# Shaping a Minibinder for Bacterial DinB

Our target is the bacterial damage-inducible protein DinB.

Here is its sequence: MNTETNFLTIVTESFKGMKKQAESAMEQLSLEELHYTPNGESNSIAVLVKHMSGNLKSRFSSFLTEDGEKPDRRRDEEFIGAFKSKEELLRTWNAGWNILFETLDDMTDDDLARTITIRSEPYSAINAIQRAVIHQSGHVGQIVYIAKMIKGDSWQTLSIARGQSEKFTDSHSAQYKK

We begin with this 66-residue minibinder: NDDDDDDDEYREYLRKEIEEAMRNHTEGHEEAMEEAGDNEKKKKRLRKIHRSVMRFFKEQLKRLFQ

In silico complex, binder last:
Amino acid sequence: MNTETNFLTIVTESFKGMKKQAESAMEQLSLEELHYTPNGESNSIAVLVKHMSGNLKSRFSSFLTEDGEKPDRRRDEEFIGAFKSKEELLRTWNAGWNILFETLDDMTDDDLARTITIRSEPYSAINAIQRAVIHQSGHVGQIVYIAKMIKGDSWQTLSIARGQSEKFTDSHSAQYKK
Amino acid sequence: NDDDDDDDEYREYLRKEIEEAMRNHTEGHEEAMEEAGDNEKKKKRLRKIHRSVMRFFKEQLKRLFQ
Repeated sequence: MNTETNFLTIVTESFKGMKKQAESAMEQLSLEELHYTPNGESNSIAVLVKHMSGNLKSRFSSFLTEDGEKPDRRRDEEFIGAFKSKEELLRTWNAGWNILFETLDDMTDDDLARTITIRSEPYSAINAIQRAVIHQSGHVGQIVYIAKMIKGDSWQTLSIARGQSEKFTDSHSAQYKK
Repeated sequence: NDDDDDDDEYREYLRKEIEEAMRNHTEGHEEAMEEAGDNEKKKKRLRKIHRSVMRFFKEQLKRLFQ
């Protein structure tokens, strides 16, 4: 099997990439900054962490055999994201991701066509995983945006420093135009 | 009501956890304010963040007992 074209390999790399991106953003923040709400309508990063972890736990615990909406999921409490320390926040964060990665690591390609349910609605396993990619990626974008808003000019850019992307693109492209 | 009693114990657990978080955040805030010294711009930002955090925790406590 060619691992470069395998869906499970590619999607696992995508999840690892977005996890790392969010962690790089959160690492720059104090415990209080992680709990800062930008306005009355937005969630803090802490709330997003609690919500994302609860979602991963619900969807991917016993992924192929149980409904993706677990009966013990406490959705309203996912928005109580109140952590006593960054260590506690990161433990919650990692607990959700570990369930996801263990699930993907245990799957075979034949499992991708299996039908699972989320709130009794049928999905193929591959479609359910894709929904999770979209959901988690959206919240990673929110985490990064909030972190940039809090840090302002102190922000350490995750890939290319802000204001230098045109220089990078022009220099990079020029080396290939010969 | 067995379910109601279990919910009450869990809500009390969460209340204690939130109150401990509030104490930890206040201690961190006070330390950060001391470290800021005469930097009034940084102190203004720290106060804004701390007010937001404490408002959030107070709202979570209120929701637990409604």

The site spans two main stretches of DinB, one around Glu32, His35 and Tyr36, the other from Glu77 to Lys84. It mixes charged side chains with nonpolar and aromatic ones, and the binder meets it with two helices. Nothing you will hear about is measured: the structures are computed, and every effect on binding is a prediction.

## 1. I18F/V53Y

We first try I18F/V53Y, and it ranks worse than the starting design. Originally, Ile18 in the binder's first helix rests against DinB's Ile80, while Val53 in the second lies against DinB's Glu32 and His35. With aromatic rings at both positions, the binder cannot be placed reliably. Crowding is plausible, though we cannot say at which position.

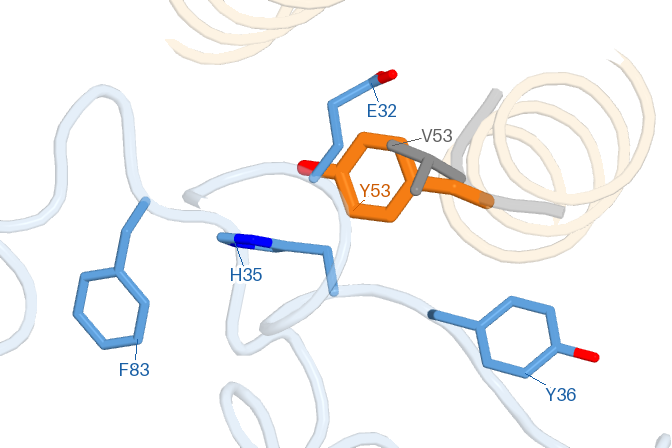
V53Y laid onto the earlier pose near DinB's Glu32, His35 and Tyr36, with the old side chain gray, the new one orange and the target blue. In every panel, a dashed line is a polar contact in that particular model; the text counts only contacts that most of the models share.

## 2. K48N

On its own, K48N underperforms the starting design in silico. The binder's Lys48, in the second helix, only grazes DinB's Tyr36, yet the shorter, neutral asparagine leaves the pose uncertain. So marginal a contact does not explain the result.

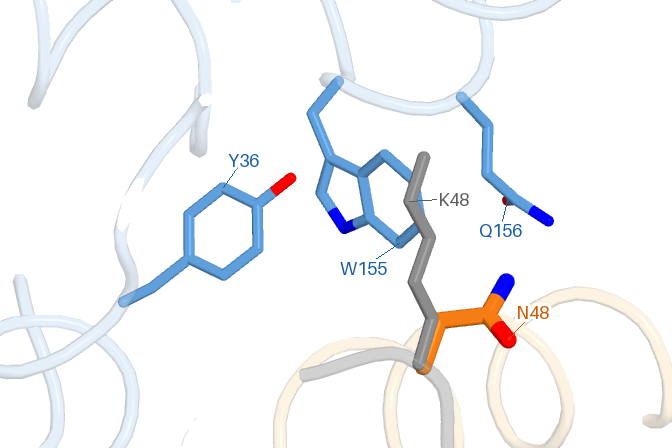
K48N with DinB's Tyr36, Trp155 and Gln156.

## 3. F56M/F57Y/Q60I

Next comes F56M/F57Y/Q60I, which is inferior by the score. Along the binder's second helix, Phe56 meets DinB's Val47, Phe57 meets His35 and Ala82, and Gln60 meets Ile80. No dependable pose emerges once all three change, so we cannot separate their effects. We keep the starting design.

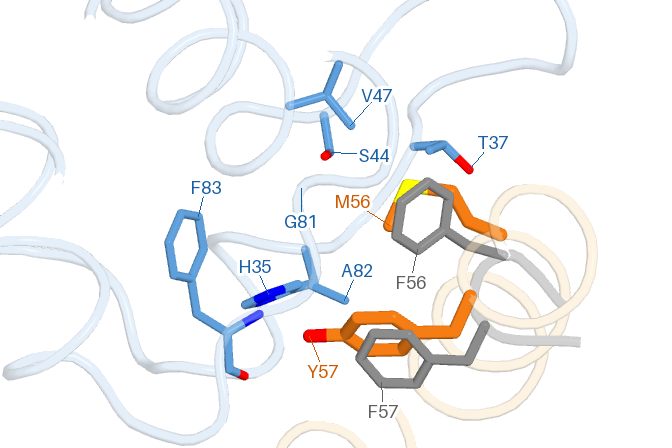
F56M and F57Y laid onto the earlier pose, near DinB's His35, Val47 and Ala82.

## 4. E17M/H25N/H29N

Changing the first helix with E17M/H25N/H29N gives a variant that ranks worse. The binder's Glu17 normally forms a salt bridge with DinB's Lys84, and its His29 brushes DinB's Glu32. Its His25 lies against the target's Leu31, Glu32 and His35 and hydrogen-bonds to the Phe83 backbone. The variant's placement is unclear, and any of these substitutions could be responsible.

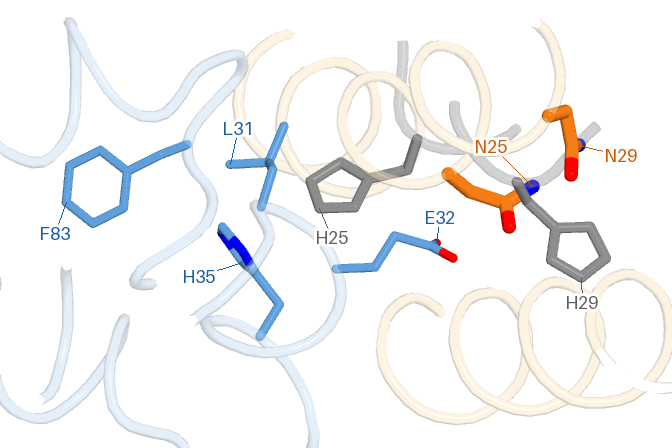
H25N and H29N laid onto the earlier pose, beside DinB's Leu31, Glu32, His35 and Phe83.

## 5. H25T

Now take H25T alone: it outperforms the starting design in silico. The binder's Thr25 keeps contact with DinB's Leu31 and Glu32, giving up His35 and the hydrogen bond to the Phe83 backbone. Meanwhile, the binder's Val53 gains contact with DinB's Tyr36. A compact, branched side chain may let the helices settle more comfortably. This becomes the best design so far.

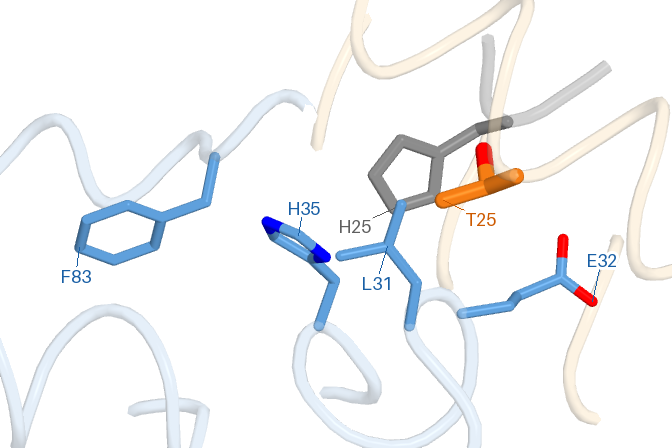
H25T with DinB's Leu31, Glu32, His35 and Phe83.

## 6. F57R

With F57R added, the design is inferior by the score. The binder's Phe57 lays a flat, nonpolar ring against DinB's His35 and Ala82, whereas the arginine variant has no trustworthy pose. A flexible, charged side chain probably makes a poor substitute on that surface, so phenylalanine stays.

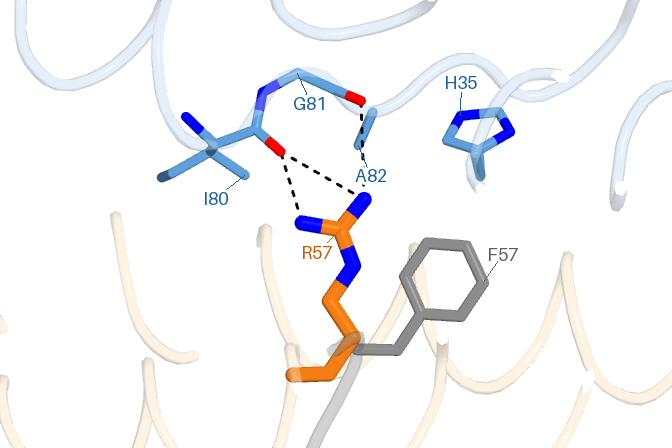
F57R near DinB's His35, Ile80, Gly81 and Ala82.

## 7. F56N

One position earlier, F56N ranks far better than the best design so far. The binder's Phe56 reaches DinB's Val47, while the smaller, polar Asn56 sits against Thr37. In the first helix, Tyr10 loses a hydrogen bond to DinB's Glu77, but Leu14 now touches that glutamate. The binder's Leu64 also meets DinB's Ile80.

These distant changes suggest that removing the ring lets the whole binder seat differently. We carry F56N forward alongside H25T.

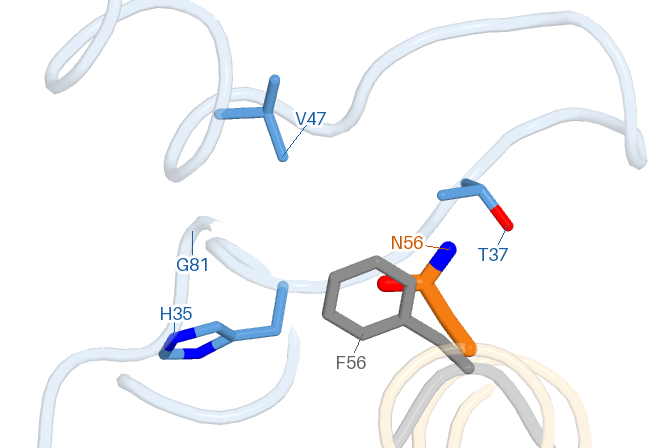
F56N with DinB's His35, Thr37, Val47 and Gly81.

## 8. D4S/D5P/N24A

The combination D4S/D5P/N24A proves superior by the score. Binder positions 4 and 5 make no lasting target contact before or after. In the first helix, Ala24 trades asparagine's hydrogen bond to DinB's Lys84 backbone for simple packing against that residue, and the binder's Glu17 loses its salt bridge to the same lysine.

Alanine favors helices, and proline can suit a helix's start, so the benefit may lie partly in the binder's own fold. All three substitutions stay, with the credit unassigned.

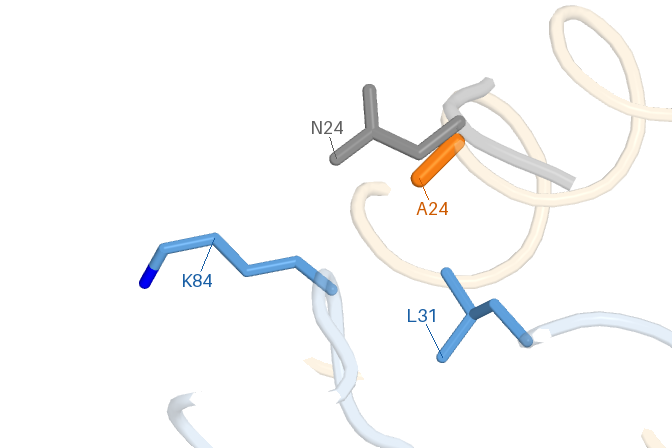
N24A beside DinB's Leu31 and Lys84.

## 9. L14V/F57N/Q60M

When we introduce L14V/F57N/Q60M, the design ranks far worse. Beforehand, the binder's Leu14 touches DinB's Glu77, its Phe57 covers His35 and Ala82, and its Gln60 adjoins Ile80. Afterward, the pose is unresolved. Losing the ring at 57 is a reasonable suspect, given F57R, but the other substitutions may contribute.

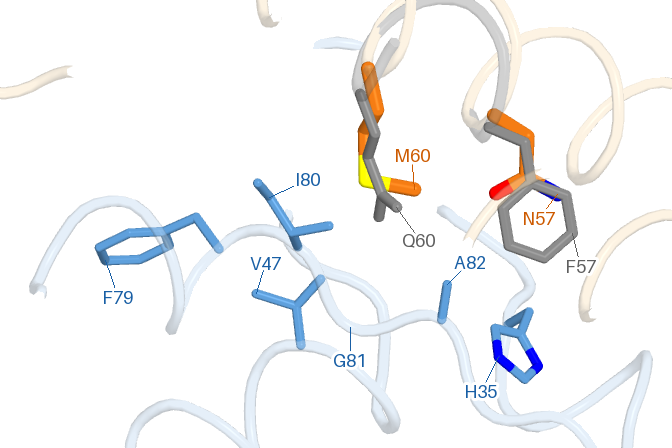
Q60M and F57N near DinB's His35, Ile80 and Ala82.

## 10. I49K/N56Q/F57W

In silico, I49K/N56Q/F57W underperforms by a wide margin. In the second helix, Lys49 keeps isoleucine's contact with DinB's Tyr36 and exchanges packing against Glu32 for a salt bridge with Glu33. The binder's Asn56, by now only skimming DinB's His35 and Thr37, becomes a glutamine that skims Thr37, Asn39 and Gly40.

The binder's Trp57 still meets DinB's His35 and Ala82, but its Ile18 loses Ala82. Perhaps the larger ring pushes the first helix aside. Whatever the cause, a new salt bridge does not rescue this variant.

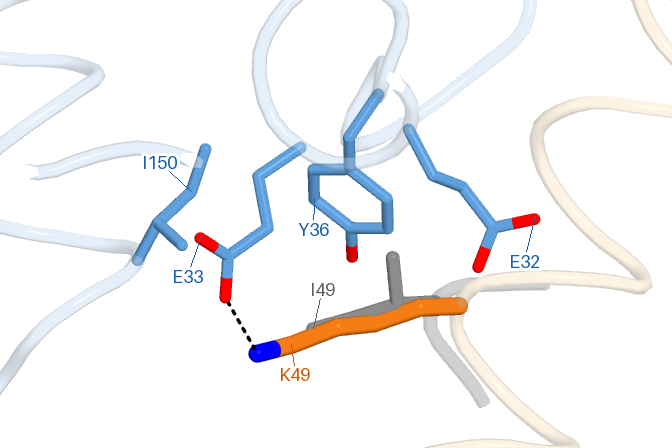
I49K with DinB's Glu32, Glu33, Tyr36 and Ile150.

## 11. L14Q/E17L/M54W

Our next variant, L14Q/E17L/M54W, is far inferior by the score. It replaces the binder's leucine against DinB's Glu77, removes a glutamate near DinB's like-charged Glu88, and enlarges a methionine that hardly reaches DinB's Glu32. No convincing pose remains. Any relief of charge repulsion may be outweighed by lost packing or added bulk.

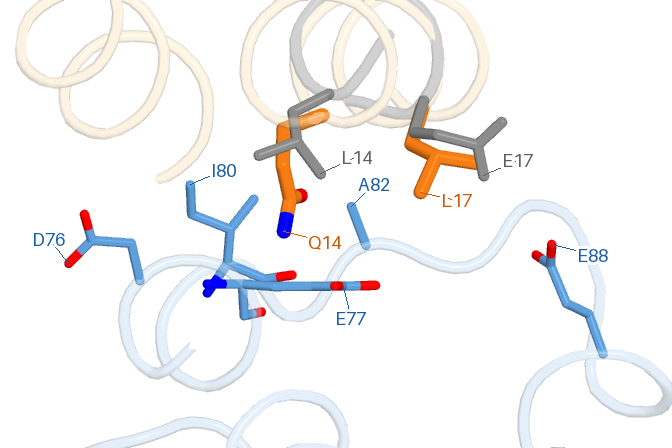
L14Q and E17L laid onto the earlier pose, near DinB's Glu77, Ile80, Ala82 and Glu88.

## 12. F57Y

Tested by itself, F57Y ranks far worse. The binder's Tyr57 still lies against DinB's His35 and Ala82, but look at the first helix: Ile18 loses the target's Ala82, Ala21 loses Phe83, and Thr25 loses Leu31. The binder's Glu17 does regain its salt bridge with DinB's Lys84.

A single added hydroxyl apparently disturbs the neighboring helix's fit. Together with the other replacements at 57, this suggests a snug space suited to a plain phenyl ring.

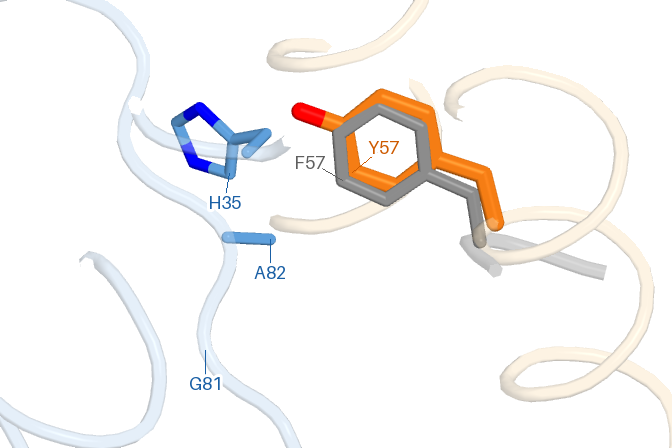
F57Y with DinB's His35, Gly81 and Ala82.

## 13. E17I/Q60K

The pair E17I/Q60K outperforms the best design so far in silico. The binder's Ile17 removes the negative charge near DinB's Glu88 and settles against Ala82. Its Lys60 keeps glutamine's contact with DinB's Ile80 and adds a hydrogen bond to that residue's backbone.

Elsewhere, the binder's Tyr10 and Tyr13 gain hydrogen bonds to DinB's Asp76 and Glu77, respectively, and its Thr25 reaches DinB's His35. Packing is lost between the binder's Tyr10, Ile18 and Leu64 and the target's Glu77, Ala82 and Ile80, in that order. Both substitutions look chemically suitable, though neither is tested alone, and we keep both.

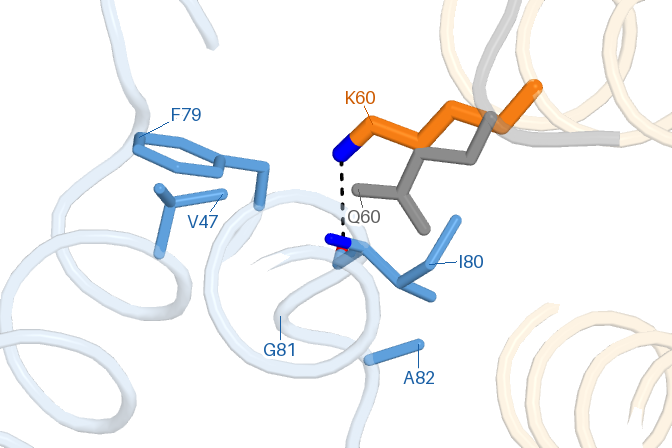
Q60K near DinB's Phe79, Ile80, Gly81 and Ala82.

## 14. A21Y/A24Q/S52Y

With A21Y/A24Q/S52Y, we get a variant that is far inferior by the score. The binder's Ala21 nestles against DinB's Ala82 and Phe83, its Ala24 against Lys84, and its Ser52 against Tyr36. Enlarging all three leaves no reliable placement. Small side chains probably permit a close approach that this much bulk prevents.

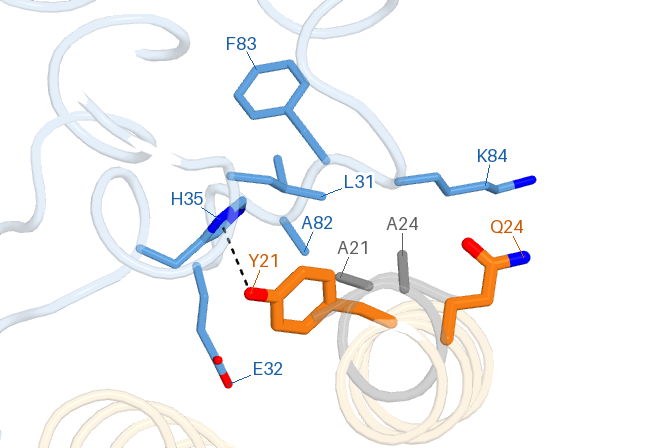
A21Y and A24Q laid onto the earlier pose, near DinB's Ala82, Phe83 and Lys84.

## 15. H29R

The single substitution H29R ranks worse. You might expect an arginine in the first helix to pair with DinB's Glu32, but it only brushes that residue, as histidine does. The binder's Arg45 also ceases to sit near DinB's like-charged Lys151. Neither observation accounts for the decline, and we retain histidine.

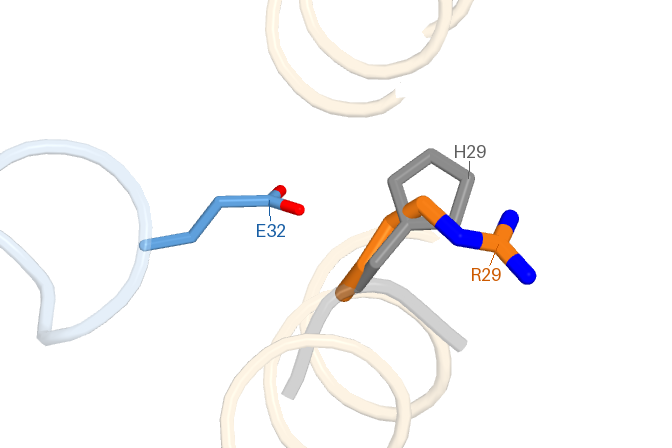
H29R beside DinB's Glu32.

## 16. E9A/K62V

By the score, E9A/K62V is about level with the best design so far. Neither binder position, one in each helix, holds a persistent target contact before or after, which fits the neutral result. The binder's Arg45 loses its hydrogen bond to DinB's Ile150 backbone without evident cost. We leave these substitutions behind.

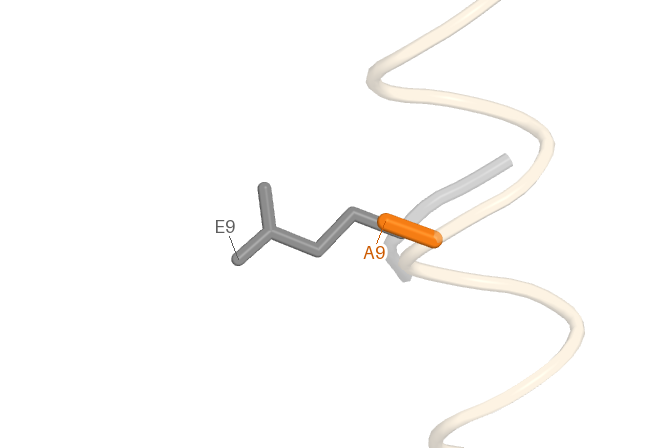
E9A, with no target residue close enough to be drawn.

## 17. A21Q/I49S/H50N

Then we have A21Q/I49S/H50N, which underperforms badly in silico. It enlarges the binder's alanine against DinB's Ala82 and Phe83, shrinks the isoleucine against Glu32 and Tyr36, and replaces the histidine that hydrogen-bonds to Glu32. The pose becomes indeterminate. Crowding under the first helix and lost contact under the second are both plausible causes.

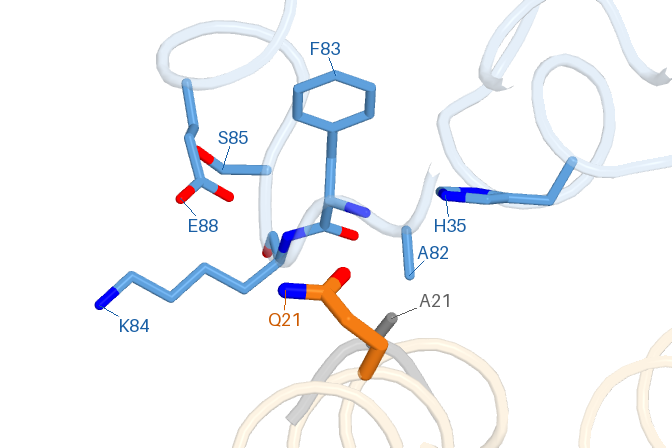
A21Q laid onto the earlier pose, near DinB's Ala82, Phe83 and Lys84.

## What DinB asks of a binder

The best design overall is variant 13, carrying D4S/D5P/E17I/N24A/H25T/F56N/Q60K. It ranks far better than the start, and its interface is predicted with confidence.

Here is the final sequence: NDDSPDDDEYREYLRKIIEEAMRATTEGHEEAMEEAGDNEKKKKRLRKIHRSVMRNFKEKLKRLFQ

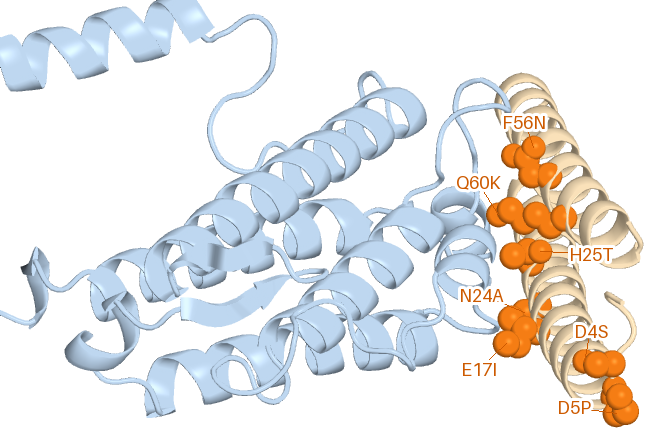
The final complex, with DinB pale blue, the binder pale orange and side chains that differ from the start as orange spheres.

Along the binder's first helix, the predictions favor tyrosines at 10 and 13 to hydrogen-bond with DinB's Asp76 and Glu77, and aliphatic residues at 14, 17 and 18 against DinB's Ile80 and Ala82. They favor small side chains at 21, 24 and 25, where the helix passes close to the target's Phe83, Lys84 and Leu31.

On the second helix, the binder's Ile49, Ser52 and Val53 cover DinB's Tyr36, its His50 hydrogen-bonds to Glu32, and its Arg45 pairs with Glu33. The predictions favor a small polar asparagine at 56 beside DinB's Thr37, phenylalanine at 57 against His35 and Ala82, and lysine at 60 reaching the Ile80 backbone. Single substitutions give the firmest support to the binder's Thr25, Asn56 and Phe57; most other preferences rest on grouped changes or modelled contacts.

The predictions argue against replacing the binder's Phe57, even with tyrosine, and against adding bulk where the helices approach DinB closely. Even its peripheral Lys48 and His29 deserve caution. Above all, they favor a close fit of both helices over any single salt bridge.